A tryptophan in a surface loop, surrounded by hydrophobic and acidic neighbours, was the most distinctive residue of this site. It belonged to the target, a DUF2695 domain-containing protein from a Candidatus Wolfebacteria bacterium, and the binder was a nanobody (VHH). All structures and binding effects were predicted by computation, with nothing measured experimentally.

Target sequence: MDIMTTENERWDEFIENLEGEKGCNFTGEEANIKWSCNSDKSRPLTRKILEEMGNIDIEKTMKYFDEHGGYCDCEILFNVDR

Starting nanobody: QVQLQESGGGLVQPGGSLRLSCAASGSNVRGYVLGWYRQAPGKQREQVATILRSRREYYADSVKGRFTISRDNAKNTVYLQMNSLKPEDTAVYYCNAMHYSHDGETEESWGQGTQVTVSS

In silico complex, binder last:
Amino acid sequence: MDIMTTENERWDEFIENLEGEKGCNFTGEEANIKWSCNSDKSRPLTRKILEEMGNIDIEKTMKYFDEHGGYCDCEILFNVDR
Amino acid sequence: QVQLQESGGGLVQPGGSLRLSCAASGSNVRGYVLGWYRQAPGKQREQVATILRSRREYYADSVKGRFTISRDNAKNTVYLQMNSLKPEDTAVYYCNAMHYSHDGETEESWGQGTQVTVSS
């Protein structure tokens, strides 16, 4: 099983899911960026997305996100790919 | 802090096309929401297009179907393809990069602008 790092070939697929309706639901209408975040350190939306994507080592991926500032679902979008 | 440099502006006839480029330096743009804005003389700056990290695109109604925003993260560059240009598209076009944080703070950068003139 692979780790979902920013170098993973499926990283763009992951970001599409996490930014979209399954995740934080970012929209950009009228330069008015909106999203939702629950500040939950368990990162429940990320976990569900990784489970649905399959063949990803979730425990090691969460550790990778911890090491790169991804402490909640939205921080994974903001901080990890820098 | 990301620094942005637009290019590709110029004079074009109605119905023509231009492709704007915005090269970034100082940081990679992968984690940024990127956009194009424009400002005509005597008017307020308005959004033209926005592209998210996932490459989802948002457009002002006045340009839908004619303009396409895209990003090439490997080249640290965002583009605006402008087709079927009209005199009303005449403006200075600015590239924008926005980074958001959980606590509500933002890091925002603008380019210096590139002039697009659509005239007979």

That tryptophan was W35, and binder Y100 lay against it and target I33 and F78. Numbering is sequential along each chain rather than by an antibody scheme. Each design made substitutions in the parent, the best nanobody so far, and was compared with it.

## Design 1: L52V/R56L/S101G

In CDR2, L52 packed against target E19 and F26, while R56 grazed G20. S101 in CDR3 brushed target W35 and F78. Predicted binding was much weaker after the three substitutions. No reliable pose emerged, so the new contacts were unknown and no single change could be blamed.

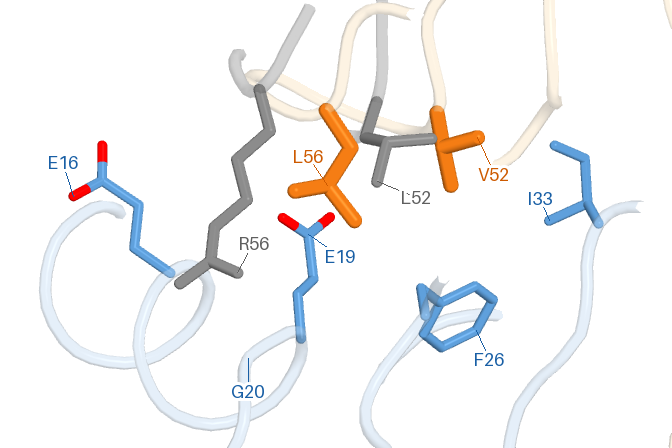
L52V and R56L near target E19, G20 and F26, with old side chains gray, new ones orange and target residues blue. These views use one predicted model apiece and draw its polar contacts as dashes; the discussion ignores those that don't recur across predictions.

## Design 2: R30Y/S54R/Y58H

R30 in CDR1 made a salt bridge with target D81 and a hydrogen bond to the T6 backbone. In CDR2, S54 hydrogen-bonded to target E19 beside I15 and E16, and Y58 lay on T27, G28 and E29. The modelled interface deteriorated sharply, leaving no dependable pose. Lost charge pairing or crowding near E19 could have contributed.

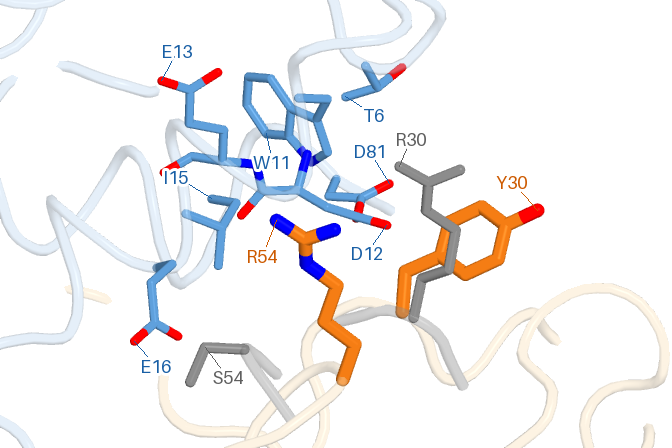
S54R and R30Y laid onto the parent's pose, with target T6, I15, E16 and D81.

## Design 3: Y58R

Here Y58, whose ring covered target T27 to E29, was changed alone. The substitution was predicted to be very damaging, and the nanobody could not be placed with confidence. Arginine might have paired with E29, but probably made a poor replacement for a flat ring.

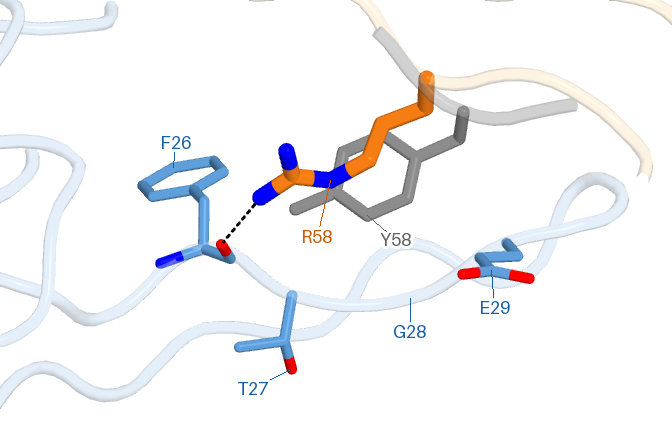
Y58R beside target F26, T27, G28 and E29.

## Design 4: Y58S

The same tyrosine over target T27 to E29 became serine. The modelled interaction got much weaker, with no trustworthy pose. A hydroxyl without the ring was apparently insufficient.

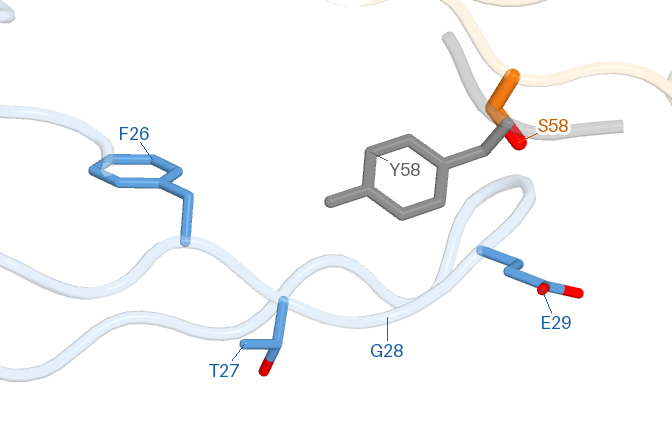
Y58S with target residues F26 to E29.

## Design 5: R56F/Y58H/Y100F

R56 skimmed target G20, Y58 rested on T27 to E29, and Y100 in CDR3 packed against I33, W35 and F78. Together the substitutions were predicted to destabilize the complex greatly. No credible pose remained, and the effect of removing the Y100 hydroxyl could not be separated from the rest.

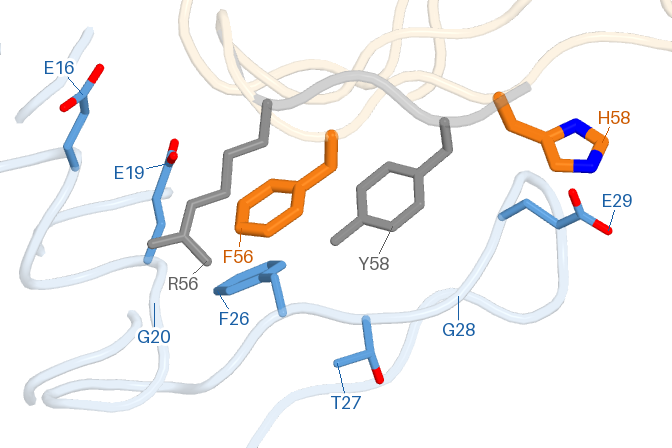
Y58H and R56F near target E19, G20 and F26 to E29.

## Design 6: H99I

H99 in CDR3 packed on target F78 and R82 and hydrogen-bonded to the F78 backbone. With isoleucine, predicted binding was weaker. Only the packing on R82 survived, suggesting that an aliphatic side chain could not replace a ring able to both pack and hydrogen-bond.

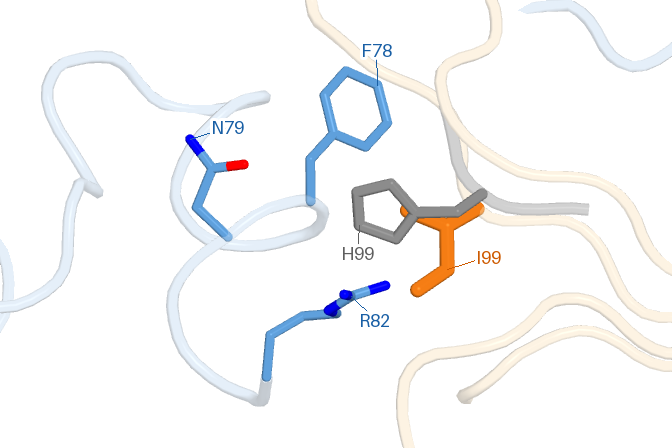
H99I beside target F78, N79 and R82.

## Design 7: R53P

R53 in CDR2 engaged target E19 through a salt bridge and a hydrogen bond from its own backbone. Proline was predicted to be severely damaging and gave no reliable pose. It lacks a backbone NH and restricts loop shape, either of which could have disturbed the hold on E19.

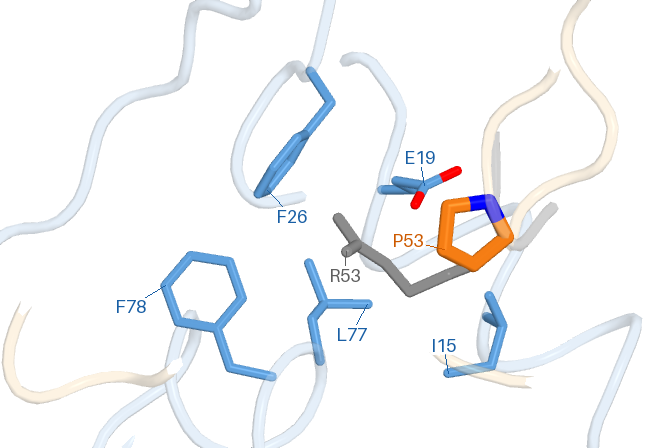
R53P laid onto the parent's pose, near target E19, L77 and F78.

## Design 8: L52K

L52, lying against target E19 and F26, became lysine. The modelled interface deteriorated greatly, and the pose was uncertain. Despite the nearby acid, a flexible, charged chain probably fitted poorly against F26.

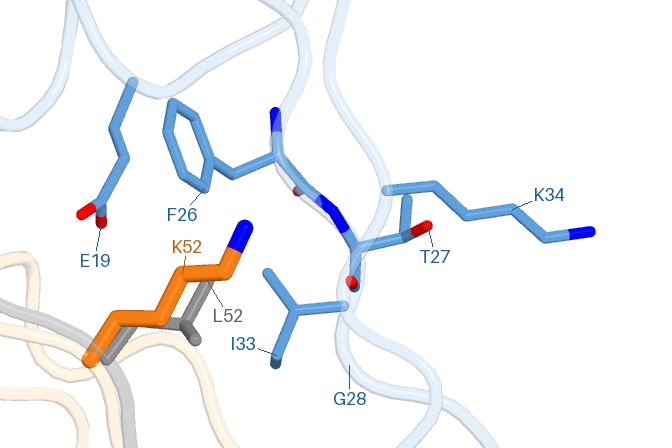
L52K laid onto the parent's pose, with target E19, F26 and I33.

## Design 9: H102G

H102 in CDR3 hydrogen-bonded to target S39 and packed on S39, C72, C74 and E75. Glycine made the modelled interaction far weaker, with no convincing placement. Removing the side chain presumably left this patch uncovered and loosened the loop.

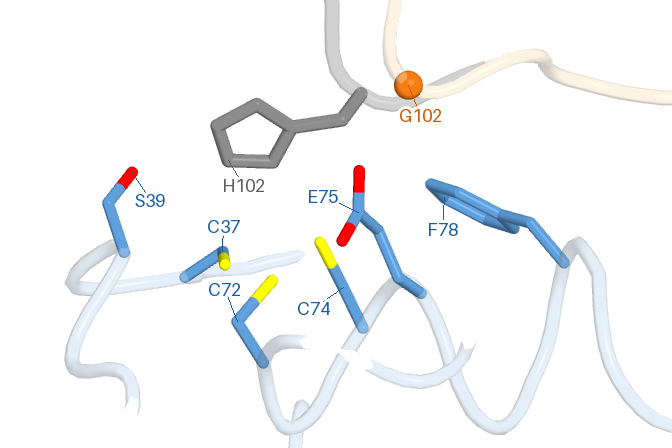
H102G laid onto the parent's pose, among target S39, C72, C74 and E75.

## Design 10: L52M

Methionine replaced the leucine packed on target E19 and F26. Predicted binding was far weaker, again without a dependable pose. Since methionine is also hydrophobic, leucine's branched shape seemed to matter.

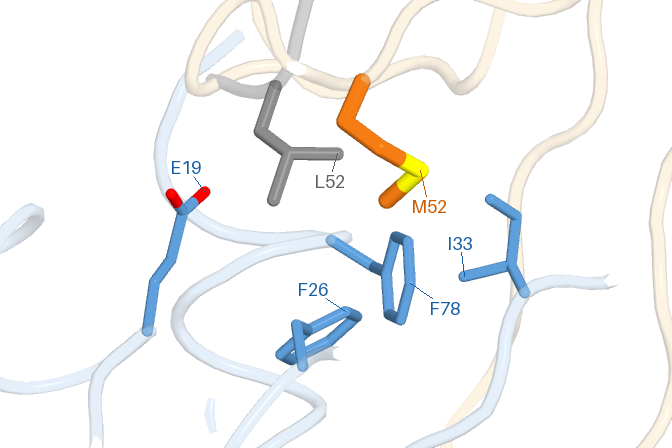
L52M near target E19, F26, I33 and F78.

## Design 11: L52D/R53L/S54Q

These consecutive CDR2 residues all met target E19: L52 by packing, R53 by a salt bridge, and both R53 and S54 by hydrogen bonds. The combination was predicted to destabilize the complex severely, and no pose could be trusted. Aspartate beside E19 could have been repulsive, though its effect was not isolated.

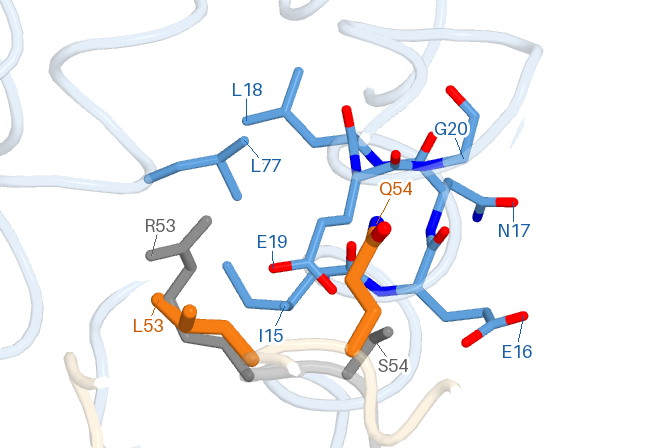
S54Q and R53L laid onto the parent's pose, near target I15, E16, E19 and L77.

## Design 12: T50R/R53I/Y58F

In CDR2, T50 only grazed target I33, R53 was paired with E19, and Y58 covered T27 to E29. The modelled interface improved, and this design became the parent.

R50 packed on target E29 and I33 and hydrogen-bonded to the G28 backbone. I53 gave up the salt bridge but kept the backbone bond to E19 and reached target L77 and F78, while F58 had no steady contact. Elsewhere, binder H99 gained a hydrogen bond to target N79, and binder R30 and Q47 lost theirs to the target backbone. Added hydrophobic packing may have outweighed the losses, but no substitution could be credited alone.

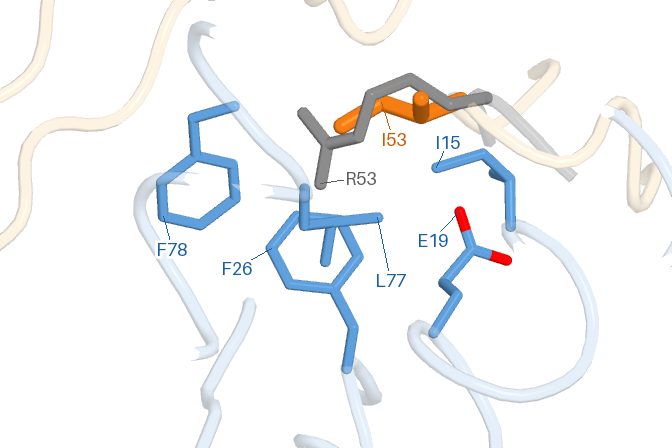
R53I with target E19, F26, L77 and F78.

## Design 13: R55F

R55 in CDR2 formed a salt bridge with target D12. The modelled interaction got weaker with phenylalanine. The ring found no lasting contact, and binder S54 stopped packing on target I15. The charge pair had probably helped position this edge of the loop.

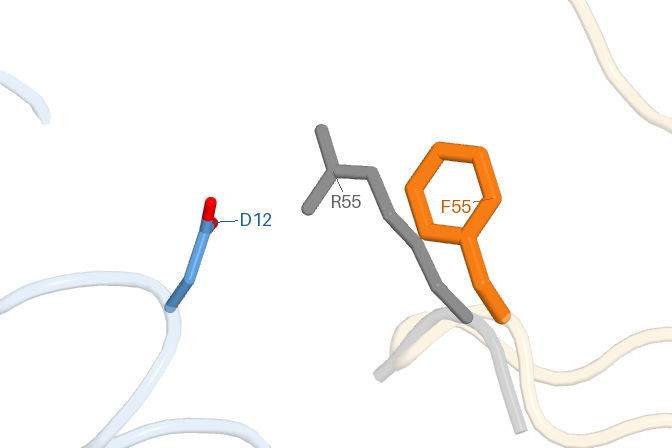
R55F near target D12.

## Design 14: R56F

R56 made only glancing contact with target E16, E19, G20 and F26. Its replacement was predicted to be highly damaging. F56 did pack on E19, so the contacts hardly explained the loss; removing a positive charge near two glutamates was one possible cause.

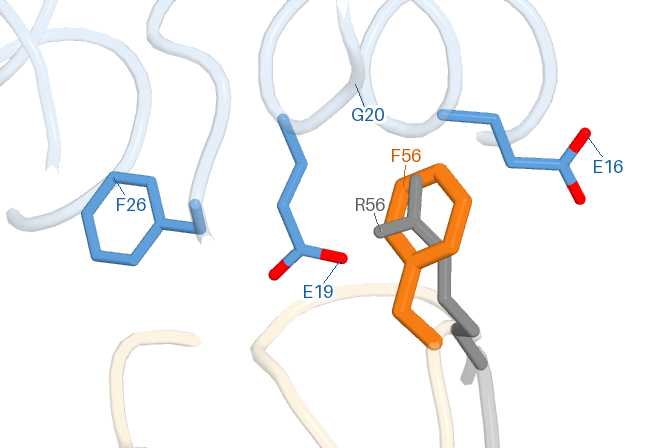
R56F beside target E16, E19, G20 and F26.

## Design 15: H102L

The histidine that bonded to target S39 and packed on C72, C74 and E75 became leucine. Predicted binding was stronger, and H102L was carried forward.

The pose shifted, leaving L102 only lightly touching target Y71 and E75. Binder V33 gained packing on target F78, and framework Q47 on A31 and N32. Binder S54 lost packing on target I15 and E19, and H99 lost its bond to the F78 backbone. The gain seemed to come from resettling the whole interface, with leucine retaining bulk that glycine had lacked.

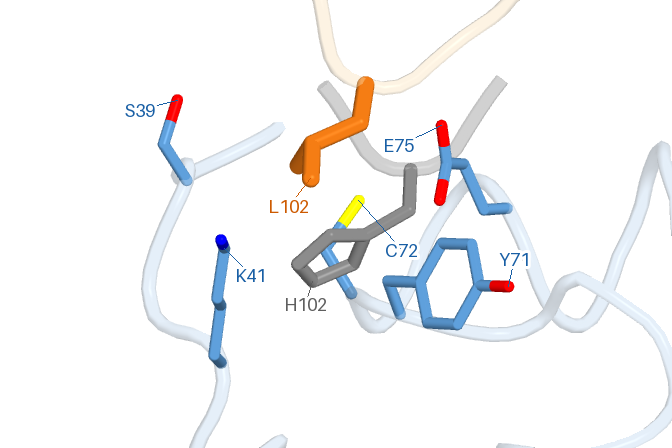
H102L near target S39, Y71, C72 and E75, with the old binder laid onto the new pose.

## Design 16: E105G

E105 in CDR3 had no steady contact with the target. Glycine there was predicted to stabilize the complex greatly, making this the new parent. G105 made no steady contact either, but binder L102 now packed on target Y71. The effect was probably indirect, through a more flexible loop or less repulsion from an acidic target.

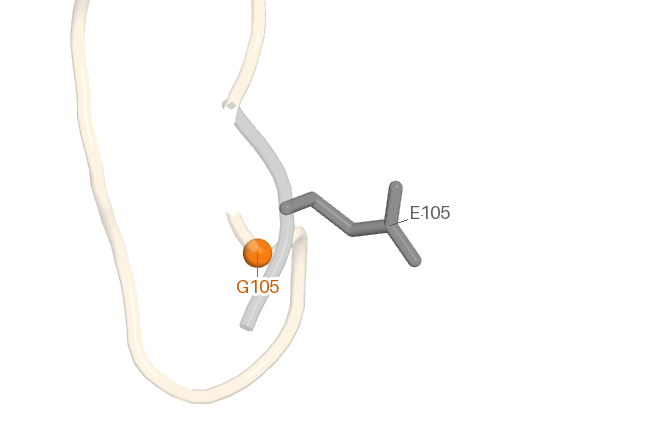
E105G, with no target residue close enough to be drawn.

## Design 17: R56L/F58L/T106H

In this parent, R56 hydrogen-bonded to the backbone of target F26, F58 packed on T27, G28 and I33, and T106 in CDR3 brushed W35. The modelled interface deteriorated sharply, and no reliable pose was found. Losing the hydrogen bond and the ring were plausible causes, though the three effects could not be separated.

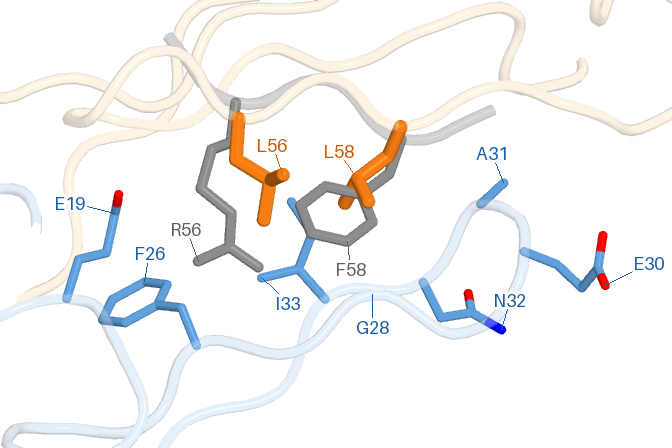
F58L and R56L near target E19, F26, G28 and I33.

## What the target wanted

Design 16 was the best overall, carrying T50R/R53I/Y58F/H102L/E105G. Its predicted binding was much stronger than that of the starting nanobody, and its interface was modelled with confidence.

Best nanobody: QVQLQESGGGLVQPGGSLRLSCAASGSNVRGYVLGWYRQAPGKQREQVARILISRREFYADSVKGRFTISRDNAKNTVYLQMNSLKPEDTAVYYCNAMHYSLDGGTEESWGQGTQVTVSS

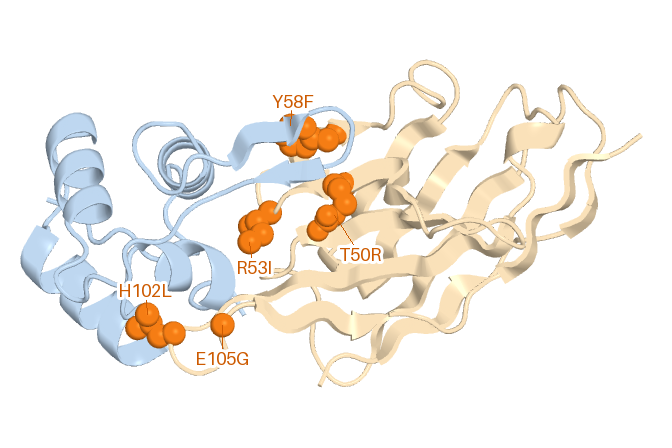
The whole final complex, with the target pale blue, the binder pale orange and side chains that differ from the start as orange spheres.

The predictions favored hydrophobic cover around target F78 and W35. Binder V33, I53, M98, H99 and Y100 all packed on F78, with M98 and Y100 also on W35. Position 99 did better with histidine, which bonded to target N79, than with isoleucine. Leucine suited position 102, where it finally packed on target S39, Y71, C72 and E75.

In CDR2, the models favored hydrogen bonds to target E19 from the backbone at 53 and from S54, while the salt bridge at 53 was dispensable. They preferred leucine at 52 against target F26, tyrosine or phenylalanine at 58 over T27 and G28, and arginine at 55 and 56. R50, packed on target A31 and I33, arrived only as part of a group.

The substitutions to avoid, on these predictions, were proline at 53, lysine or methionine at 52, arginine or serine at 58, phenylalanine at 55 or 56, and glycine at 102. At 105, just outside the contact surface, glycine was strongly favored over glutamate.